Antibody Fv design against Legionella cytochrome c5

The target was cytochrome c5 from Legionella, possibly a single domain of it: MRFLSRLLLLLLSTTLWAASHHPQDFLKEVRGRSDEGRQIVNHYCANCHATKPLIELGAPKIGQASDWEPRLKAGLELLFQQADTGINAMPARGGCFECSDEQLKLAILALLPEKVIIDQKLIKKFLEKTNS

The starting Fv, numbered sequentially along each chain, was: VH: EVQLQESGPSLVKPSQTLSLTCSVTGDSVSDDSWSWIRKFPGNKLEYMGYITSSGNTYYHPSLKSRISITRDTSKNQYYLQLNSVTTEDTATYYCASGTHDVWGAGTTVTVSS VL: DIVLTQSPATLSVTPGDSVSLSCRASQSVIFLLHWYQQKSHESPRLLIKYAAVLESGIPSRFSGSGSGTDFTLSINSVETEDFGMYFCQQAYQEPLTFGGGTKLEIK

The two are predicted to dock like this:
């Protein structure tokens, strides 16, 4: 009885540890690879932000300028703060609490229209603050 | 501090397999992705491939038939094997972290009979 | 494969000059372009990431600009330690590719 109880506890512990490390395994997998921001978007954000989202909450859609331009008027820093803390139906950090701030910023940039992310002064300012 | 150091032969004969080791200190080889890059005579750089934290690999398409990148987490090392080398594989070989902010010193490999 | 064309191939300057090195991509890489320096007998060093973000520890005389297909590395007041090779590298899609390099040499 005691050996079976301890063995069952060990088995439960291993399954719990495996489940709790699943998001960290993904982020390690994509770190430093090409298109890291888009990969994070696909894993954490696309259920609501895709062109045909699984969860239709009126979230701004990937790359759609008409959706993002009004939200960008207050700047990328506010957009990051909203993503970081959550806003309306969007959970804090899109549910990626394991993401670094740089990873979250790369994901945000991957949601935005190309004409925004080719503004190098804006992108420089946004990404430089990751190191503070 | 993460540090990388390449080791292996400096001379390999044509048709043989080039085998290189990268020793990693200051980080676990299972906690990042790790790259192999080479520089040819004439200062041309080629990104050869990488191994991810989960052990998945990516290889440059031109090398895919003869390259292998592996790791040994118990030794904290990762490896390059390049099969069927020719004189065109003569280069300086670098290991680098996945974000390429840390590089090894490089090891020059000459393929010659 | 995305081809990166660097120009000029060689740039001969006197210390104190300001210079610009060009990298042109065969298709848009948005902001996903990095710059490396490699001095003689050294490994490459990351200078600039994401087209314009200076890597920690890199002197402020280095700067990057551009987006899409056209990128520039600028060095204000070249110092003697700056001579060597400069490479651009795209991180937009695999295979990751490098430019052919620009040699910065003393006049």
């Amino acid at each position: 009885m005691r050996f079976l109880s301890r063995l069952l506890l060990l088995l439960l512990s291993t399954t719990l540890w495996a489940a709790s490390h699943h998001p960290q395994d993904f982020l390690k997998e994509v770190r430093g690879r090409s298109d890291e921001g888009r990969q994070i978007v696909n894993h954490y954000c696309a259920n609501c932000h895709a062109t045909k989202p699984l969860i239709e909450l009126g979230a701004p859609k990937i790359g759609q300028a008409s959706d993002w331009e009004p939200r960008l008027k207050a700047g990328l820093e506010l957009l990051f703060q909203q993503a970081d803390t959550g806003i309306n139906a969007m959970p804090a950090r899109g549910g990626c609490f394991e993401c670094s701030d740089e990873q979250l910023k790369l994901a945000i940039l991957a949601l935005l229209p190309e004409k925004v992310i080719i503004d190098q002064k804006l992108i420089k300012k946004f990404l430089e603050k990751t190191n503070s | 501090e993460v540090q990388l150091q390449e080791s292996g032969p400096s001379l390999v004969k044509p048709s043989q397999t080039l085998s290189l080791t990268c020793s990693v200190t200051g980080d676990s080889v299972s906690d990042d992705s790790w790259s192999w890059i080479r520089k040819f005579p004439g200062n041309k750089l080629e990104y050869m491939g990488y191994i991810t934290s989960s052990g998945n690999t990516y290889y440059h398409p031109s090398l895919k038939s003869r390259i292998s990148i592996t790791r040994d987490t118990s030794k904290n090392q990762y490896y390059l094997q390049l099969n069927s080398v020719t004189t065109e594989d003569t280069a300086t070989y670098y290991c680098a972290s996945g974000t390429h902010d840390v590089w090894g010193a490089g090891t020059t490999v000459t393929v010659s009979s | 494969d995305i081809v990166l064309t660097q120009s000029p191939a060689t740039l001969s300057v006197t210390p104190g000059d300001s210079v610009s090195l060009s990298c042109r991509a065969s298709q848009s890489v948005i902001f996903l372009l990095h710059w490396y320096q490699q001095k003689s007998h050294e490994s490459p060093r990351l200078l600039i990431k994401y087209a314009a973000v200076l890597e920690s520890g890199i002197p402020s005389r280095f700067s990057g600009s551009g987006s899409g297909t056209d990128f520039t590395l600028s060095i204000n007041s070249v110092e003697t330690e700056d001579f060597g090779m400069y490479f651009c590298q795209q991180a937009y899609q695999e295979p990751l590719t490098f430019g052919g390099g620009t040699k910065l040499e003393i006049k």

Every structure and binding outcome here came from prediction, not measurement.

In trial 1, for the variant with heavy-chain S33N/Y50H and light-chain I30T/V53P, predicted affinity declined sharply from the start, which remained the running best. Heavy-chain Tyr50 had hydrogen-bonded to target Arg33, while light-chain Ile30 had rested on target Glu114 and Ile117, and light-chain Val53 on target Lys124. Smaller side chains and a proline may have disturbed these contacts, but the variant could not be placed reliably on the target.

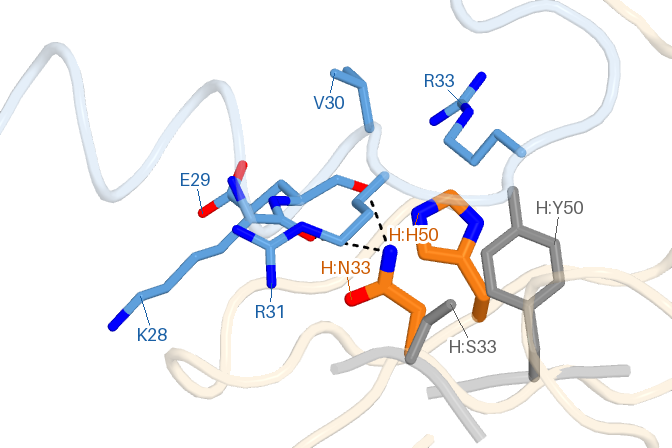
Heavy-chain S33N/Y50H near target Lys28, Glu29, Arg31 and Arg33, with old side chains gray, new ones orange and target residues blue. Throughout, dashed lines are the polar contacts of just the one model drawn; the text goes by what most predictions agree on, which may be fewer bonds.

In trial 2, with heavy-chain D32S/S54V, the modelled hold on the target was far weaker, and no dependable complex emerged. Valine could not reproduce the side-chain hydrogen bonding of Ser54, a partner of target Glu29, and D32S removed a negative charge near target Arg31. Either loss could have mattered.

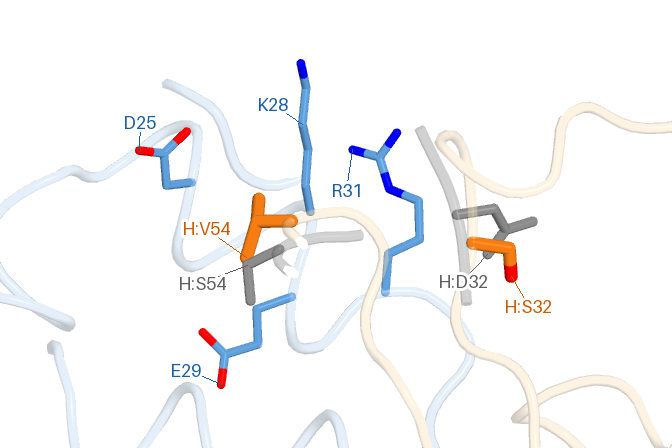
Heavy-chain D32S/S54V near target Lys28, Glu29 and Arg31.

In trial 3, in the presence of heavy-chain S53G and light-chain Y50I, predicted binding appeared greatly diminished, and its geometry was uncertain. The serine had hydrogen-bonded to the backbone of target Lys28 and Glu29. The tyrosine had bonded to target Glu102 and covered Leu106 and Leu127, a mixed polar and greasy role that isoleucine probably could not fill.

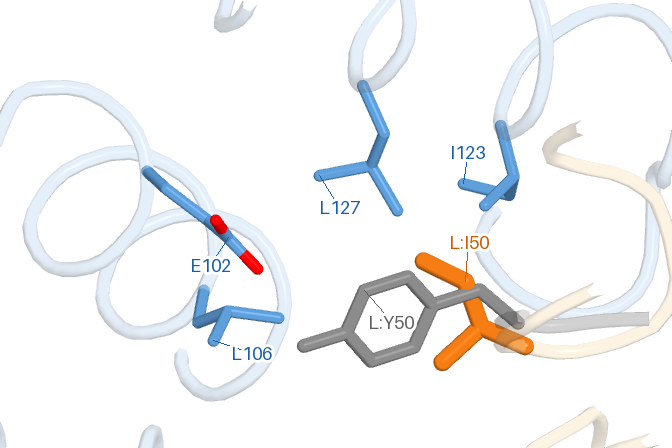
Light-chain Y50I, overlaid on the earlier pose, near target Glu102, Leu106 and Leu127.

In trial 4, for light-chain A91N/Q93E, computed affinity improved, and the variant became the running best. Where alanine had only grazed the target, Asn91 hydrogen-bonded to the backbone of target Arg33 and made a main-chain bond with Asp35. Light-chain Leu32 also settled against target Asp35, and light-chain Tyr50 against target Glu102. Position 93 stayed marginal, so an amide suited to exposed loop backbone was the likelier cause, although neither change was tested alone.

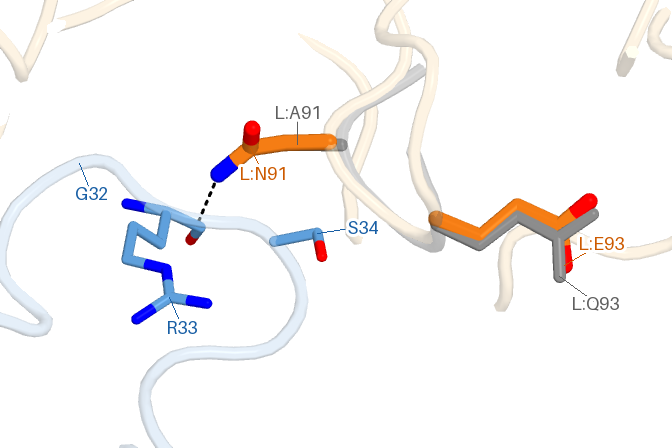
Light-chain A91N/Q93E beside target Gly32, Arg33 and Ser34.

In trial 5, with heavy-chain N56K and light-chain F31W/A52M/V53Y, the predicted hold was much weaker than the running best's. Heavy-chain Asn56 had hydrogen-bonded to target Glu29. Light-chain Phe31 had occupied a hydrophobic patch of target Leu106, Leu109, Ile117, Ile123 and Leu127, with light-chain Ala52 and Val53 alongside. Enlarging all three may have crowded this helical surface, though no trustworthy structure was available to show it.

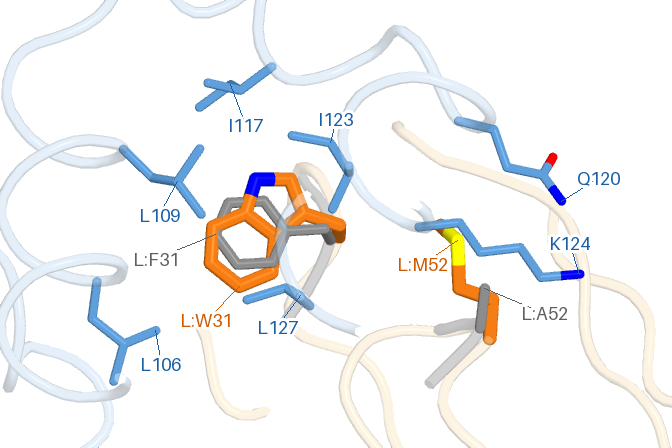
Light-chain F31W/A52M among target Leu106, Leu109, Ile117, Gln120 and Lys124.

In trial 6, with heavy-chain S33A and light-chain Y50G/A52T/Y92S present, modelled binding appeared severely reduced, leaving the Fv's position unresolved. Glycine removed the ring covering target Leu106 and Leu127, and threonine added a branch where alanine had met target Gln120 and Lys124. The other two positions had made only glancing contact.

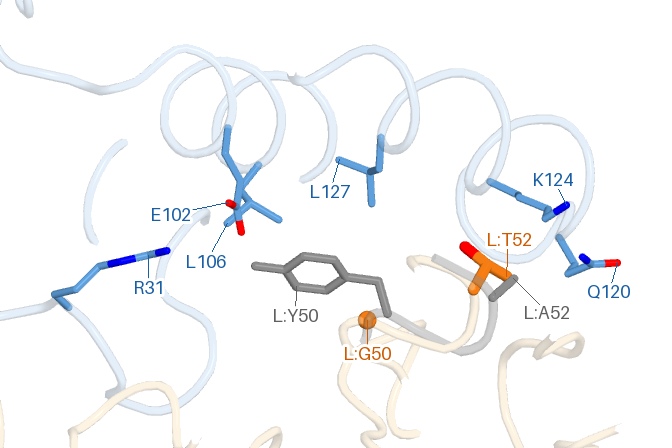
Light-chain Y50G/A52T, overlaid on the earlier pose, near target Glu102, Leu106, Lys124 and Leu127.

In trial 7, for heavy-chain G98D with light-chain L32R/V53S/N91D, predicted affinity fell steeply, and the new contacts could not be established. The aspartates may have put poorly solvated charges against the target loop from Gly32 to Asp35. Serine also offered less nonpolar surface where light-chain Val53 had lain against target Leu127 and Glu128.

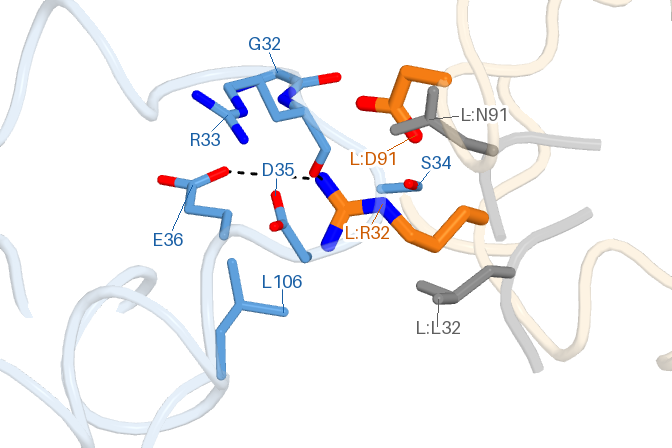
Light-chain L32R/N91D beside target Gly32 through Glu36.

In trial 8, with heavy-chain S30N and light-chain F31Y, the computed hold was essentially unchanged, and the changes were not kept. Heavy-chain position 30 made no lasting contact either way. Light-chain Tyr31 retained target Leu109, Ile117 and Ile123 but lost Leu106 and Leu127, and light-chain Tyr50 stopped leaning on target Glu102. The patch apparently tolerated an added hydroxyl.

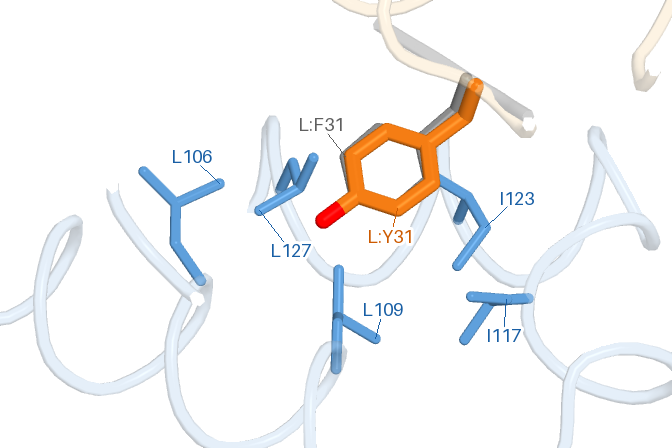
Light-chain F31Y among target Leu106, Leu109, Ile117, Ile123 and Leu127.

In trial 9, in the presence of heavy-chain S53P and light-chain L32K, predicted binding appeared enhanced, and both were carried forward. Proline gave up serine's hydrogen bond to the target Glu29 backbone but lay against both Lys28 and Glu29. Lysine traded leucine's contact with target Asp35 for a hydrogen bond to the Ser34 backbone. Nearby, heavy-chain Asp32 gained a salt bridge to target Arg31, and heavy-chain Tyr50 let go of target Arg33. Light-chain Asn91 moved its bond from target Arg33 to Gly32 and drew close to Ser34. The benefit may have come from this wider reseating of the loop.

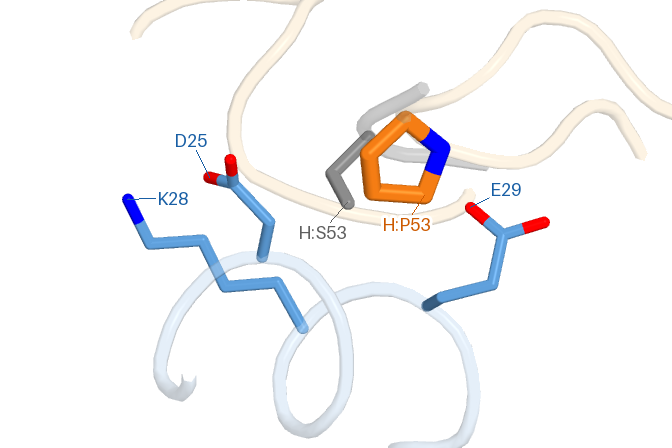
Heavy-chain S53P near target Asp25, Lys28 and Glu29.

In trial 10, for heavy-chain P53I/G98I, modelled affinity declined. Ile53 reached target Asp25, kept Lys28 and bonded through its backbone to Glu29, while heavy-chain Ile98 pressed on target Gly32. These contacts did not explain the decline. Lost proline rigidity or awkward branching near the backbone might have contributed.

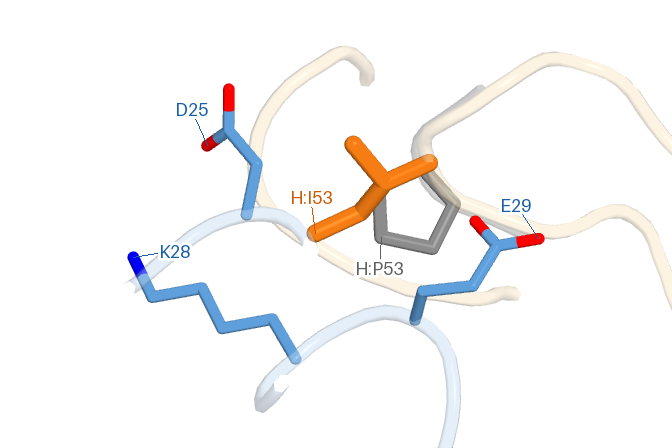
Heavy-chain P53I near target Asp25, Lys28 and Glu29.

In trial 11, with light-chain I30V/L96Y, the expected hold was weaker. Valine kept target Glu114 and Ile117 and added Ile118, and tyrosine met target Ser34 and hydrogen-bonded to its backbone. However, light-chain Asn91 lost its bond to target Gly32, suggesting that the larger ring disturbed an existing fit.

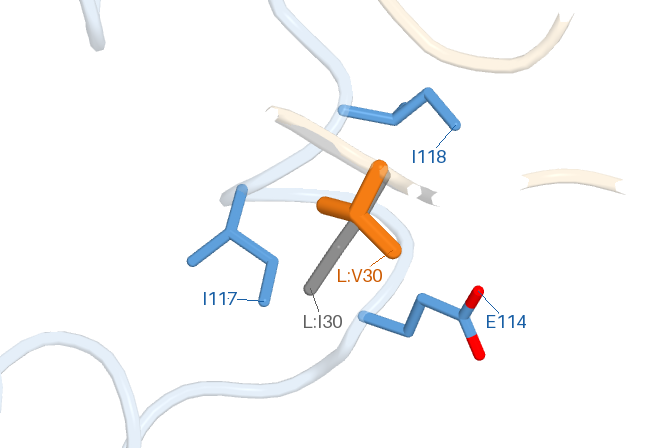
Light-chain I30V beside target Glu114, Ile117 and Ile118.

In trial 12, with heavy-chain D101Q and light-chain I30L present, computed binding appeared largely unaffected, so the running best stood. Heavy-chain position 101 had no persistent partner, and leucine, similar in size and greasiness to isoleucine, preserved the contacts with target Glu114 and Ile117.

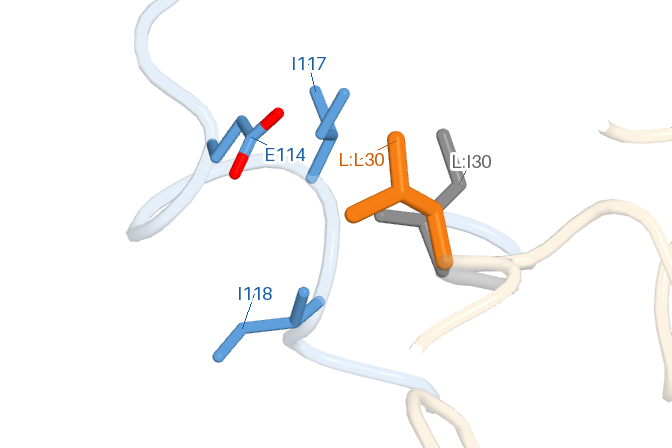
Light-chain I30L beside target Glu114, Ile117 and Ile118.

In trial 13, for heavy-chain P53L/N56D with light-chain Y50F/V53Y, predicted affinity dropped heavily, without a credible bound arrangement. N56D placed an acid where asparagine had bonded to target Glu29, inviting repulsion. Y50F removed the hydroxyl facing target Glu102, and V53Y added bulk by target Leu127 and Glu128. These effects could not be separated from losing the proline.

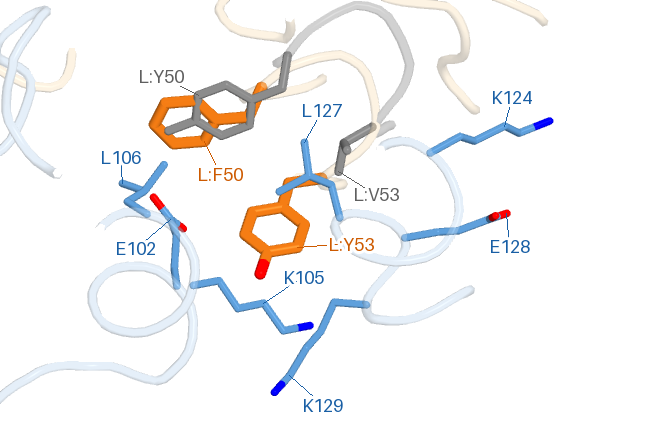
Light-chain Y50F/V53Y near target Glu102, Leu106, Leu127 and Glu128.

In trial 14, with heavy-chain P53R/G98D and light-chain N91L/Y92F, the modelled hold was far weaker, and the Fv found no clear seat. Arginine may have been repelled by target Lys28. At the target loop, aspartate again brought charge near Gly32, while leucine lacked the amide suited to bonding with that residue's backbone.

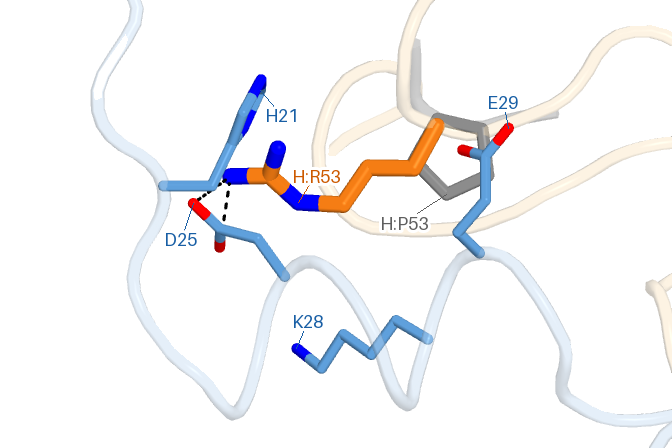
Heavy-chain P53R near target His21, Asp25, Lys28 and Glu29.

In trial 15, in the presence of heavy-chain G98L/H100G and light-chain L54S/E55M, predicted binding appeared enhanced, and all four were kept. Heavy-chain Leu98 lay against target Gly32 and Arg33, plausibly filling space that glycine had left, and light-chain Ser54 gained a backbone hydrogen bond to target Asn131. The other two positions remained without stable contacts. Heavy-chain Tyr50 returned to target Arg33, while light-chain Tyr50 lost its bond to target Glu102, suggesting that bond was dispensable. No single change could be credited.

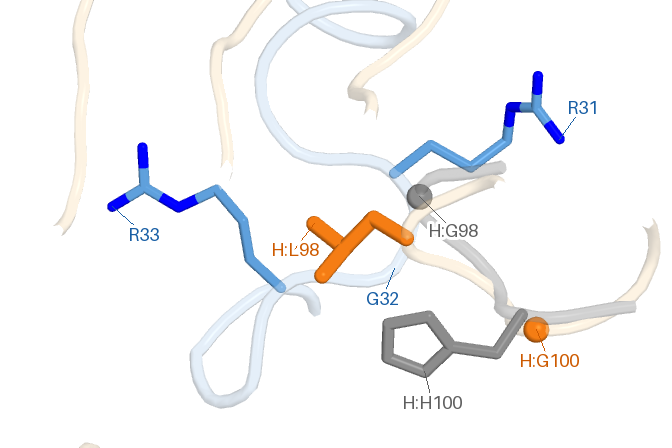
Heavy-chain G98L/H100G near target Arg31, Gly32 and Arg33.

The overall best, predicted to bind far better than the start, carried heavy-chain S53P/G98L/H100G and light-chain L32K/L54S/E55M/A91N/Q93E: VH: EVQLQESGPSLVKPSQTLSLTCSVTGDSVSDDSWSWIRKFPGNKLEYMGYITPSGNTYYHPSLKSRISITRDTSKNQYYLQLNSVTTEDTATYYCASLTGDVWGAGTTVTVSS VL: DIVLTQSPATLSVTPGDSVSLSCRASQSVIFKLHWYQQKSHESPRLLIKYAAVSMSGIPSRFSGSGSGTDFTLSINSVETEDFGMYFCQQNYEEPLTFGGGTKLEIK

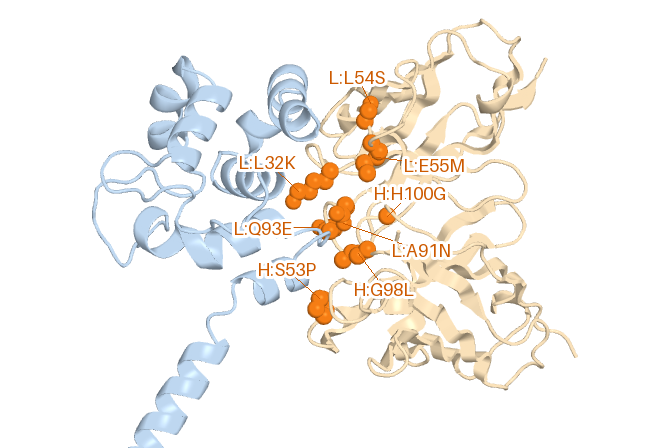
The final complex, with the target pale blue, the Fv pale orange and side chains that differ from the start as orange spheres.

Against the target's hydrophobic helical patch, the predictions favored light-chain aromatics at 31 (Phe or Tyr) and 50 (Tyr), flanked by Ile or Leu at 30 and compact Ala52 and Val53. At its edge, light-chain Lys49 paired with target Glu102. Along target Lys28 to Arg31, they favored heavy-chain Asp31 and Asp32 for salt bridges, Pro53 for close contact, and neutral polar Thr52, Ser54 and Asn56 around target Glu29. For the target loop from Gly32 to Ser34, they favored hydrogen-bonding light-chain Lys32 and Asn91, with heavy-chain Leu98 and Tyr50 lying against it.

Variants fared poorly in the predictions when they replaced light-chain Tyr50 or Val53, put charge at heavy-chain 56 or 98, or gave up light-chain Asn91 or heavy-chain Pro53 once these were in place. Each warning rested on combined changes, and extra contacts alone did not ensure better predicted binding.